The target was an EndoU nuclease from Pseudarcicella hirudinis, possibly just one domain of the protein. Its binding site combined a strand surface bearing aromatic and acidic side chains, a short piece of helix, and two loop segments, one at the very end of the chain. The binder was an antibody Fv.

Target sequence: MEHIVSGHMNGGSRVSSLKSLFPDYMSERQVNSAIRNAYKNVTEKLQTQGDRILLRGTTDSGLNIEMWLNTNTKTIETAYPIY

Starting Fv: VH: QVQLQESGPGLVAPSQSLSITCTVSGFSLTSGHVNWVRQPPGKGLEWLGMIIADGETDYNSALKSRLSISKDNSKSQVFLKMNSLHTDDTARYYCARLDRNILDYWGQGTTVTVSS VL: DIVLTQSPASLSASVGETVTITCRASGNMFILVAWYQQKQGKSPQLLVYYADNLADGVPSRFSGSGSGTQYSLKINSLQPDDFGSYYCQHMVYPRTFGGGTKLEIK

Backbone model:
Amino acid sequence: MEHIVSGHMNGGSRVSSLKSLFPDYMSERQVNSAIRNAYKNVTEKLQTQGDRILLRGTTDSGLNIEMWLNTNTKTIETAYPIY
Amino acid sequence: QVQLQESGPGLVAPSQSLSITCTVSGFSLTSGHVNWVRQPPGKGLEWLGMIIADGETDYNSALKSRLSISKDNSKSQVFLKMNSLHTDDTARYYCARLDRNILDYWGQGTTVTVSS
Amino acid sequence: DIVLTQSPASLSASVGETVTITCRASGNMFILVAWYQQKQGKSPQLLVYYADNLADGVPSRFSGSGSGTQYSLKINSLQPDDFGSYYCQHMVYPRTFGGGTKLEIK
């Protein structure tokens, strides 16, 4: 597991913050798994704002997820589904 | 071109239910997503909820117990139902397309008045 | 549950002036902020998304900025056609709108 995703998901409370950005039926574990899966499947870098890069990936189940990577802290600061 | 048009009852009595239809054209409900937003007279916009292409729904938590959103893909129609109406539910109701998490096309809205 | 507070609630300005409208959030929005313009009697129209990206067809005298909990919409060289109401919105759940800012042209 890559340091970037692991560091972001560690501590439980960060996953709890991001869960509210995902559908109600997804558990915290499912949200964490989806973000990690989408990060492994990132196909493009879409935008840069300061130290942050917008990435897009798709889970194996077809859920599209955008992720904001902070290049200084090497962590994913937020992630959310895109429709 | 993408268009959305709302059709509703106009006047509804308190305690009854509201039903509004959003008819879309220029995109398919099998791949597109629709949101509902309302605006009471002289007041701001309030997000009500949405239905995405695969049929999953999401709602404003304060209103969730009274709202139901559904659709008919073959008729290009999205439906909003709100139960247990109160006079505070008087508003202009909009449907809008969600694309890349922005509301890029809006209907003209339909006014619903909740009054005896 | 993100709460968005816009300020000012209303303002009057003359043609040619520069105005700034602010949107403060109760929590970090991670630049997931859109701005909409609503002219009187009309439906809202998108102006800005991801805090600072102009929607297609929007004049360059509009600009968005901000990060964290505070975001702004700036209108340079105000035109008569710019009067109406302006709303910020959280772009993900909850998709909350700010309370609005009514801009009147003096």

All structures and binding outcomes here were predicted by computer, and none was measured. Numbering is sequential along each chain; antibody residues carry VH or VL, and the rest belong to the target.

In the starting model, VH H33, M50, I52 and L98 surrounded target Y83, while VH R100 and N101 in CDR-H3 made main-chain hydrogen bonds to it. VH K64, in the framework, formed a salt bridge with target D24. The light chain covered the strands, with VL F30 against target E77 and T78, VL I31 against target W68, and VL L32 and V92 against target Y80. Each variant was built on, and compared with, the best design so far, called the incumbent.

The first variant combined VH E56R, VH N101G and VL V92T, and ranked about level with the starting design, which stayed the incumbent. VH 56 lay against target Y25 with either charge. Glycine at VH 101 kept the main-chain bond to target Y83, but lacked the asparagine side chain that had bonded to the backbone of target P81 and Y83 and rested on I82. Threonine at VL 92 exchanged packing on target L21 and Y80 for a hydrogen bond to the P81 backbone. The gains and losses may have cancelled, or each may have been small.

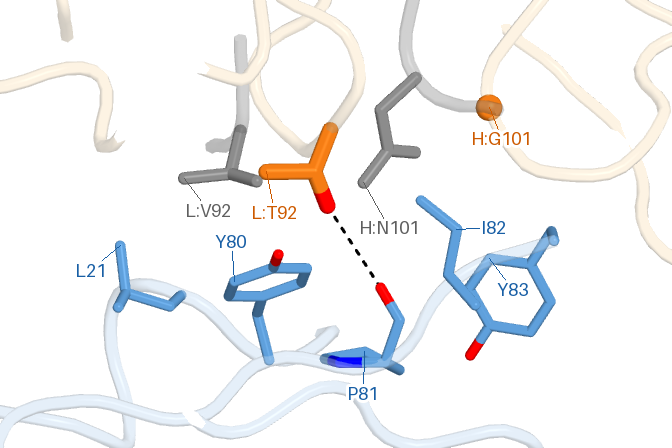
VH N101G and VL V92T beside target L21, Y80, P81, I82 and Y83, with old side chains gray, new ones orange and target residues blue. Here and below, any dashes link polar atoms that lie close in one sampled model; the text follows the consensus of the predictions, so the two can differ.

VH L98Q with VL F30S was predicted to bind more weakly and was dropped. The glutamine in CDR-H3 still touched target Y83 and added a hydrogen bond to its backbone, while the serine in CDR-L1 reached target T78 but no longer E77. VL Y50 and N53 picked up contacts on the strands, but the heavy chain lost its contacts with target D24 and Y25, including the salt bridge. The new hydrogen bonds apparently did not make up for the missing ring and those losses.

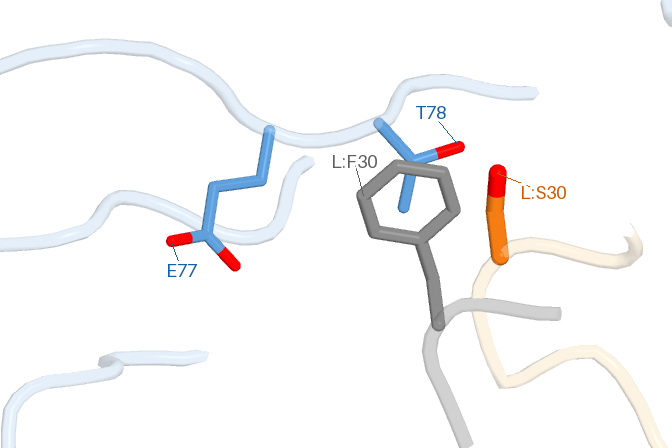
VL F30S next to target E77 and T78.

A variant carrying VH D58E, VL L32H and VL Y50I ranked worse, leaving the starting design in place. Aspartate at VH 58 had sat near the similarly charged target D24, whereas glutamate rested on P23. Histidine at VL 32 kept the packing on target Y80 and added a hydrogen bond. Both looked reasonable, so suspicion fell on CDR-L2, where VL Y50 had bonded to target E66 and isoleucine found no lasting partner. The three effects were not separated, however.

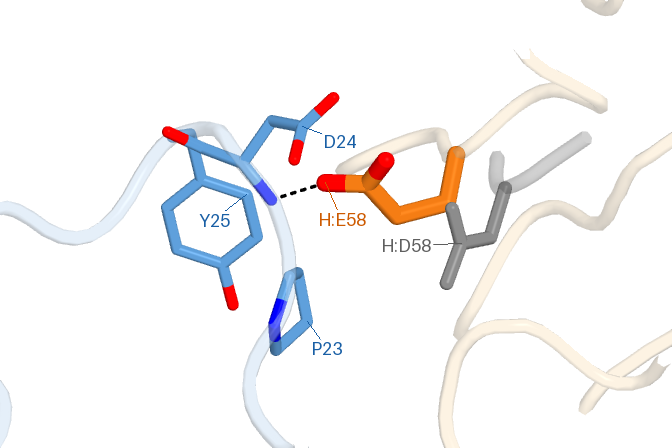
VH D58E near target P23, D24 and Y25.

VH I52S, tried alone, ranked worse and was not kept. This CDR-H2 isoleucine had formed part of the wall around target Y83, and serine hardly reached the ring. VL Y93 gained contacts with target P23 and D24, but the result suggested that nonpolar bulk beside Y83 was worth more.

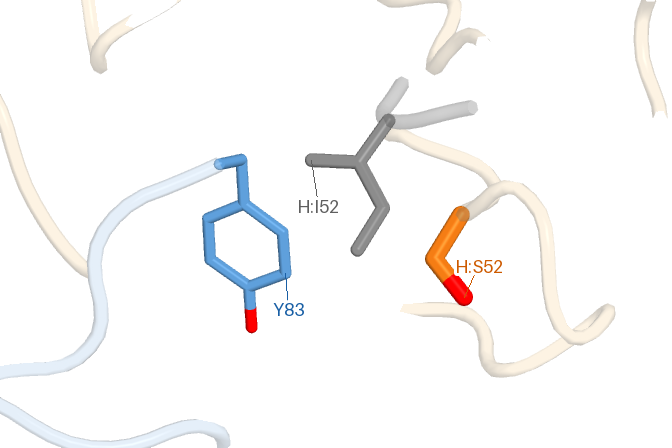
VH I52S beside target Y83.

VH D58G, also alone, was predicted to bind more tightly and became the incumbent. It removed the CDR-H2 carboxylate near target D24, leaving a glycine that only grazed P23. Meanwhile VL Y93 settled against target L21 and P23. Relief of charge repulsion was a likely explanation, although extra room or backbone freedom could have contributed. A position could evidently improve a design while making almost no contact itself.

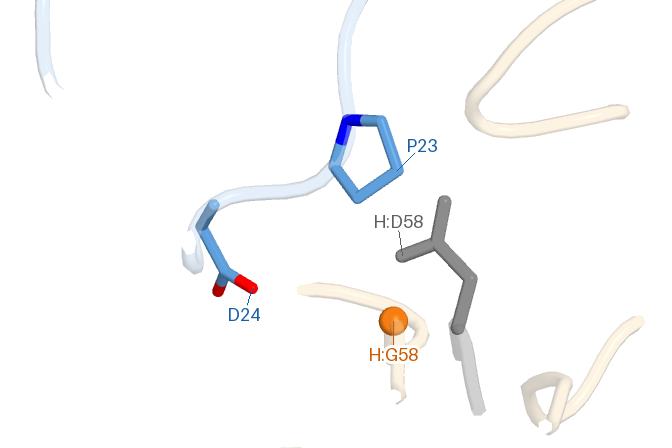
VH D58G with target P23 and D24.

Combining VH L98F, VH N101D and VL F30Y gave a variant that ranked far worse and was discarded. It could not be placed reliably on the target, so there were no new contacts to read. In the incumbent, VH L98 and N101 had held the target's terminal segment, and VL F30 had covered target W68, E77 and T78. Aspartate lacks the amide with which asparagine donates hydrogen bonds to backbone carbonyls, and phenylalanine might have crowded target Y83, but no single substitution could be blamed.

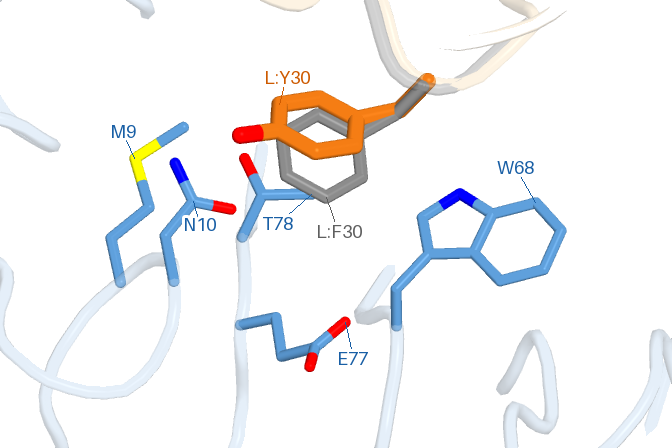
VL F30Y, with the variant laid onto the earlier design's pose, among target M9, N10, W68, E77 and T78.

VH G58A plus VL I31F ranked worse, and neither was carried forward. Alanine made firmer contact with target P23 than glycine had. Phenylalanine in CDR-L1 kept the isoleucine's contact with target W68 and extended to Q49, while neighbouring VL F30 lost touch with target E77. The larger ring may have displaced its neighbour, or VH 58 may have preferred glycine's flexibility. Added packing was not enough in either case.

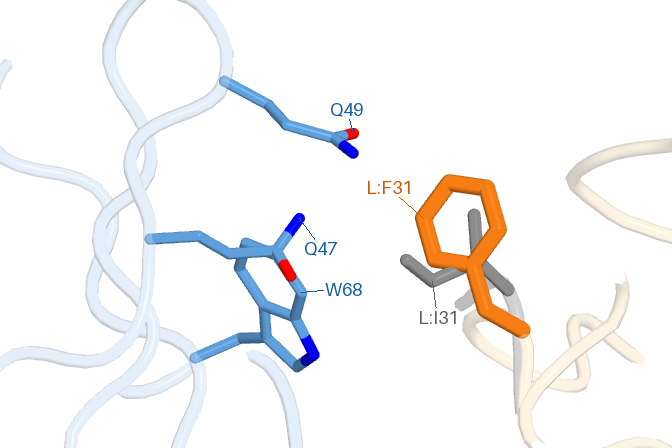
VL I31F alongside target Q47, Q49 and W68.

With VH T57L and VH N101F, the Fv was predicted to bind far more weakly, so the incumbent stood. No dependable binding geometry emerged. VH T57 in CDR-H2 had only brushed target P23 and Y25, whereas VH N101 had been closely engaged with target P81 through Y83. That made the phenylalanine the likelier cause, since it put a bulky nonpolar ring where a small amide had met the backbone.

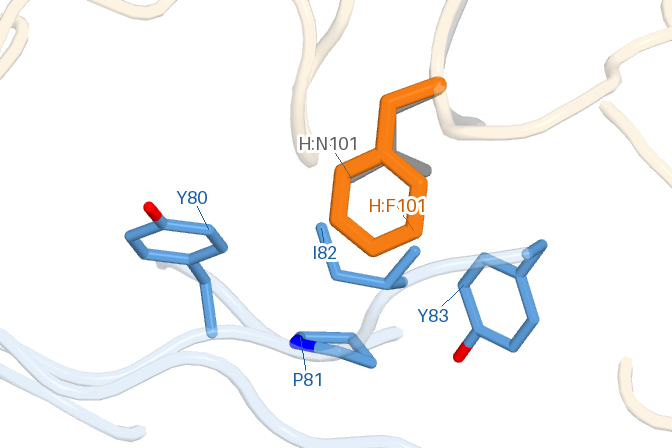
VH N101F, with the variant superimposed on the earlier design's pose, by target Y80, P81, I82 and Y83.

VH H33L together with VH N101E ranked far worse and was set aside. Here too the modelled complex was too uncertain to interpret. The CDR-H1 histidine had lain against target Y83, so both substitutions disturbed the same region. Glutamate plausibly brought extra length and a negative charge toward backbone carbonyls, though losing the histidine ring may also have mattered.

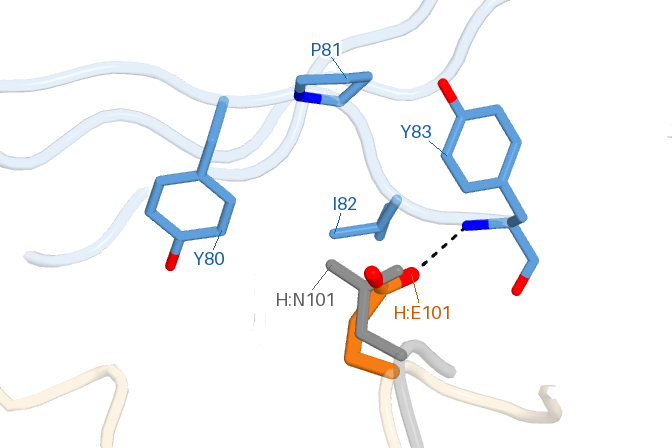
VH N101E and the target segment from Y80 to Y83.

The light-chain combination VL L32Q, V92L and R95Y ranked better and took over as incumbent, retaining VH G58. Glutamine in CDR-L1 packed on target Y80 as leucine had and also hydrogen-bonded to it, a good match for a residue with both a ring and a hydroxyl. In CDR-L3, leucine at VL 92 touched target L21 and Y80, where the previous incumbent's valine had touched only Y80. VL 95 scarcely met target Y83 before or after, so contacts did not reveal its role. Elsewhere VH I52 gained target Y25, while VL I31 lost target W68 and VL Y50 lost its bond to target E66.

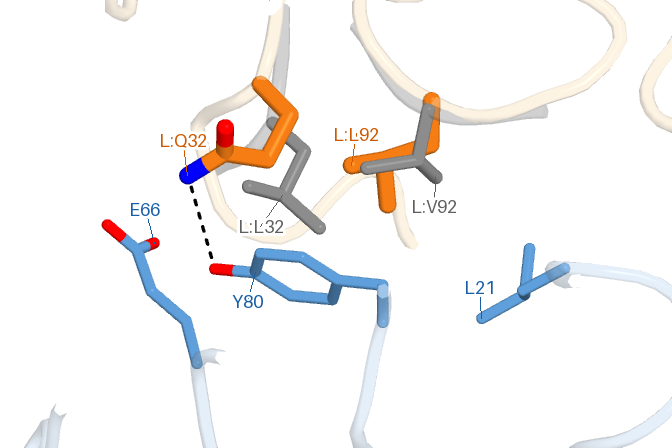
VL V92L and VL L32Q around target L21, E66 and Y80.

VL Q32V, L92V and Y93S together were predicted to bind more weakly and were not adopted. Valine at VL 32 stayed against target Y80 without the hydrogen bond, and valine at VL 92 kept both of the leucine's partners. The most visible loss was at VL 93, where tyrosine had spread over target L21, F22 and P23 and serine held on to nothing. The Fv also shifted, separating VH M50 from target P23 and VH I52 from target Y25. Both the lost ring and the lost bond could have contributed.

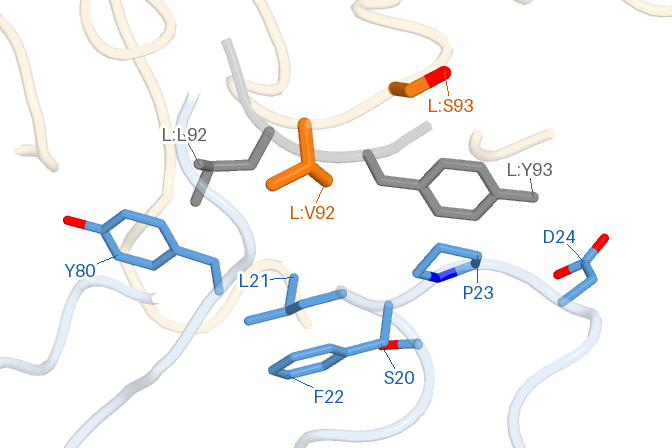
VL Y93S and VL L92V facing target S20 through D24 and Y80.

The single substitution VH N101W ranked far worse and was rejected. The asparagine's bonds to the target backbone gave way to a complex with no trustworthy arrangement. This result isolated the position, and since the variant with glycine there had held level, losing the side-chain hydrogen bonds seemed an incomplete explanation. More probably, tryptophan was too large to let the two backbones meet.

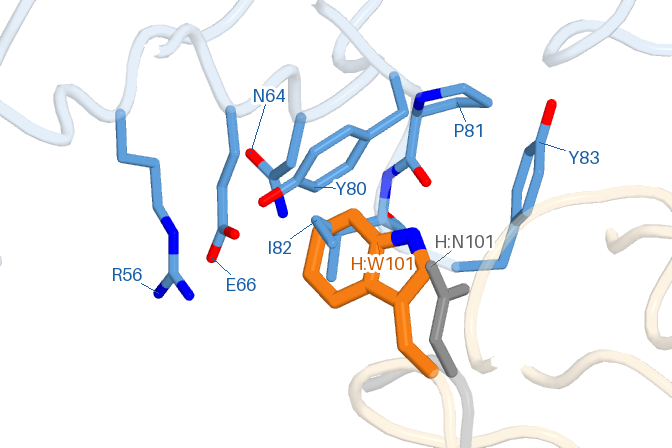
VH N101W, with the variant overlaid on the earlier design's pose, amid target R56, N64, E66 and Y80 through Y83.

VL Q32L and VL Y95R, which restored two starting residues, ranked worse, so the glutamine and tyrosine stayed. Leucine preserved the packing on target Y80 but could not hydrogen-bond to it, arginine remained at the fringe of target Y83, and VH I52 lost target Y25. At least one of the two replaced residues had therefore been helping, and the bond to Y80 offered the more direct explanation.

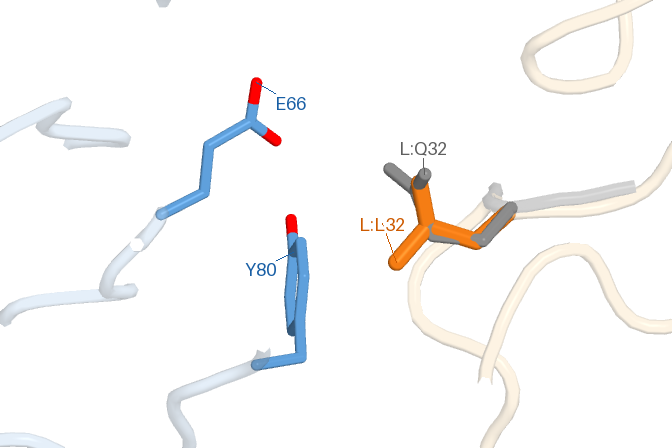
VL Q32L close to target E66 and Y80.

Pairing VL Y93R with VL Y95N gave far weaker predicted binding, and the incumbent was unchanged. Arginine retained target L21 but gave up F22 and P23, and asparagine lost even the marginal contact with target Y83. VH M50 and I52 again came away from target P23 and Y25. A flexible, charged side chain was probably a poor substitute for a flat ring on this nonpolar patch, although VL 95 may have added an indirect effect.

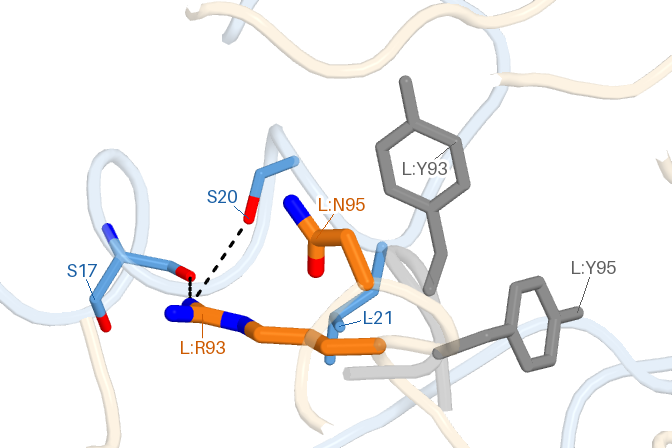
VL Y93R and VL Y95N, with the old binder laid onto the new pose, near target S17, S20 and L21.

A variant with VH D99G, VL L92I and VL P94L ranked worse and went no further. Isoleucine touched target L21 and Y80 just as leucine had. VH 99 remained peripheral to target Y83, and VL 94 lost only a glancing contact with target S20. These local changes explained little. Adding a glycine and removing a proline may have altered the two CDR3 loops, and the contacts of VH M50 with target P23 and VH I52 with target Y25 did disappear.

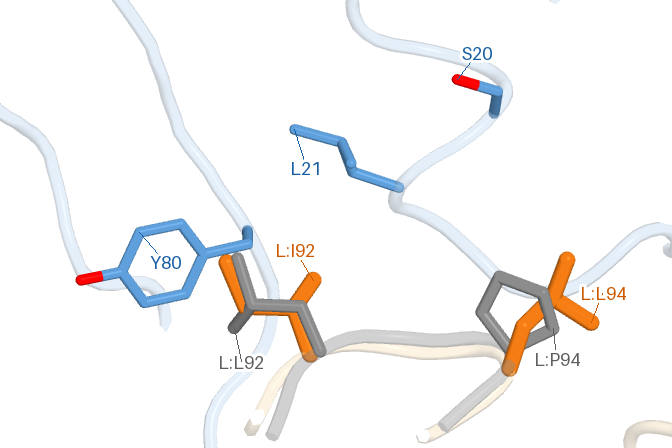
VL L92I and VL P94L with target S20, L21 and Y80.

VL F30Y with VL L92V was predicted to bind more tightly, and both were kept. Tyrosine preserved the phenylalanine's packing on target W68 and T78 and added a hydrogen bond to E77, whose carboxylate is a natural partner for a hydroxyl. Valine at VL 92 still reached target L21 and Y80. The new bond was the likelier source of the gain, though it was not tested alone. This also suggested that the earlier variant containing VL F30Y had suffered from its heavy-chain substitutions.

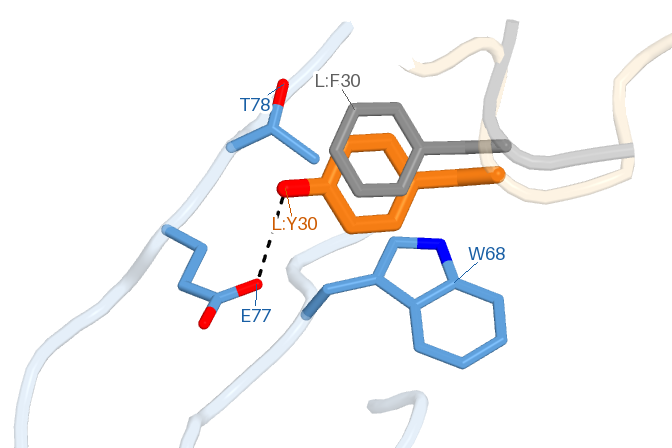
VL F30Y against target W68, E77 and T78.

That variant was the best overall, ranking far better than the start with a confidently modelled interface. It carried VH D58G and VL F30Y, L32Q and R95Y, with VL 92 back at its original valine.

Final Fv: VH: QVQLQESGPGLVAPSQSLSITCTVSGFSLTSGHVNWVRQPPGKGLEWLGMIIADGETGYNSALKSRLSISKDNSKSQVFLKMNSLHTDDTARYYCARLDRNILDYWGQGTTVTVSS VL: DIVLTQSPASLSASVGETVTITCRASGNMYIQVAWYQQKQGKSPQLLVYYADNLADGVPSRFSGSGSGTQYSLKINSLQPDDFGSYYCQHMVYPYTFGGGTKLEIK

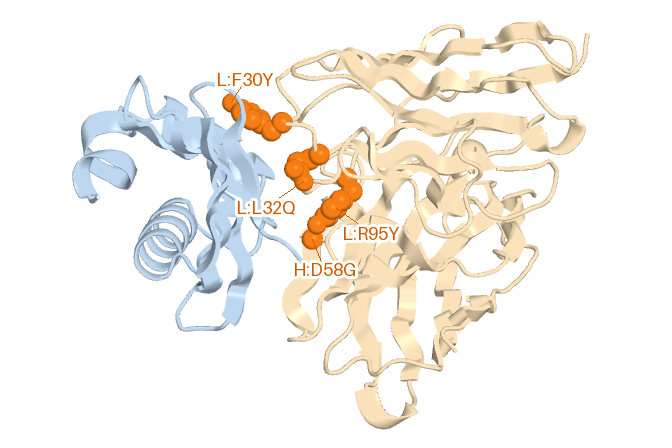
The whole final complex, with the target pale blue, the Fv pale orange and side chains that differ from the start as orange spheres.

Taken together, the predictions favored a binder that enclosed target Y83 with the ring and nonpolar side chains of VH H33, M50, I52 and L98, and met its backbone through VH R100 and a small, neutral residue such as asparagine at VH 101. Near target D24, they favored glycine over aspartate at VH 58, with VH K64 supplying the opposite charge. On the light chain, the preferred combination had tyrosine at VL 30 for target W68, E77 and T78, glutamine at VL 32 for target Y80, valine or leucine at VL 92, and tyrosine at VL 93 across target L21 to P23. VL Y95 accompanied these without a clear contact role. The predictions argued most strongly against bulk at VH 101, and also against shrinking VH I52 to serine. On the less direct evidence of combined substitutions, they disfavored an acid at VH 101 and the loss of the aromatic ring at VL 30 or VL 93.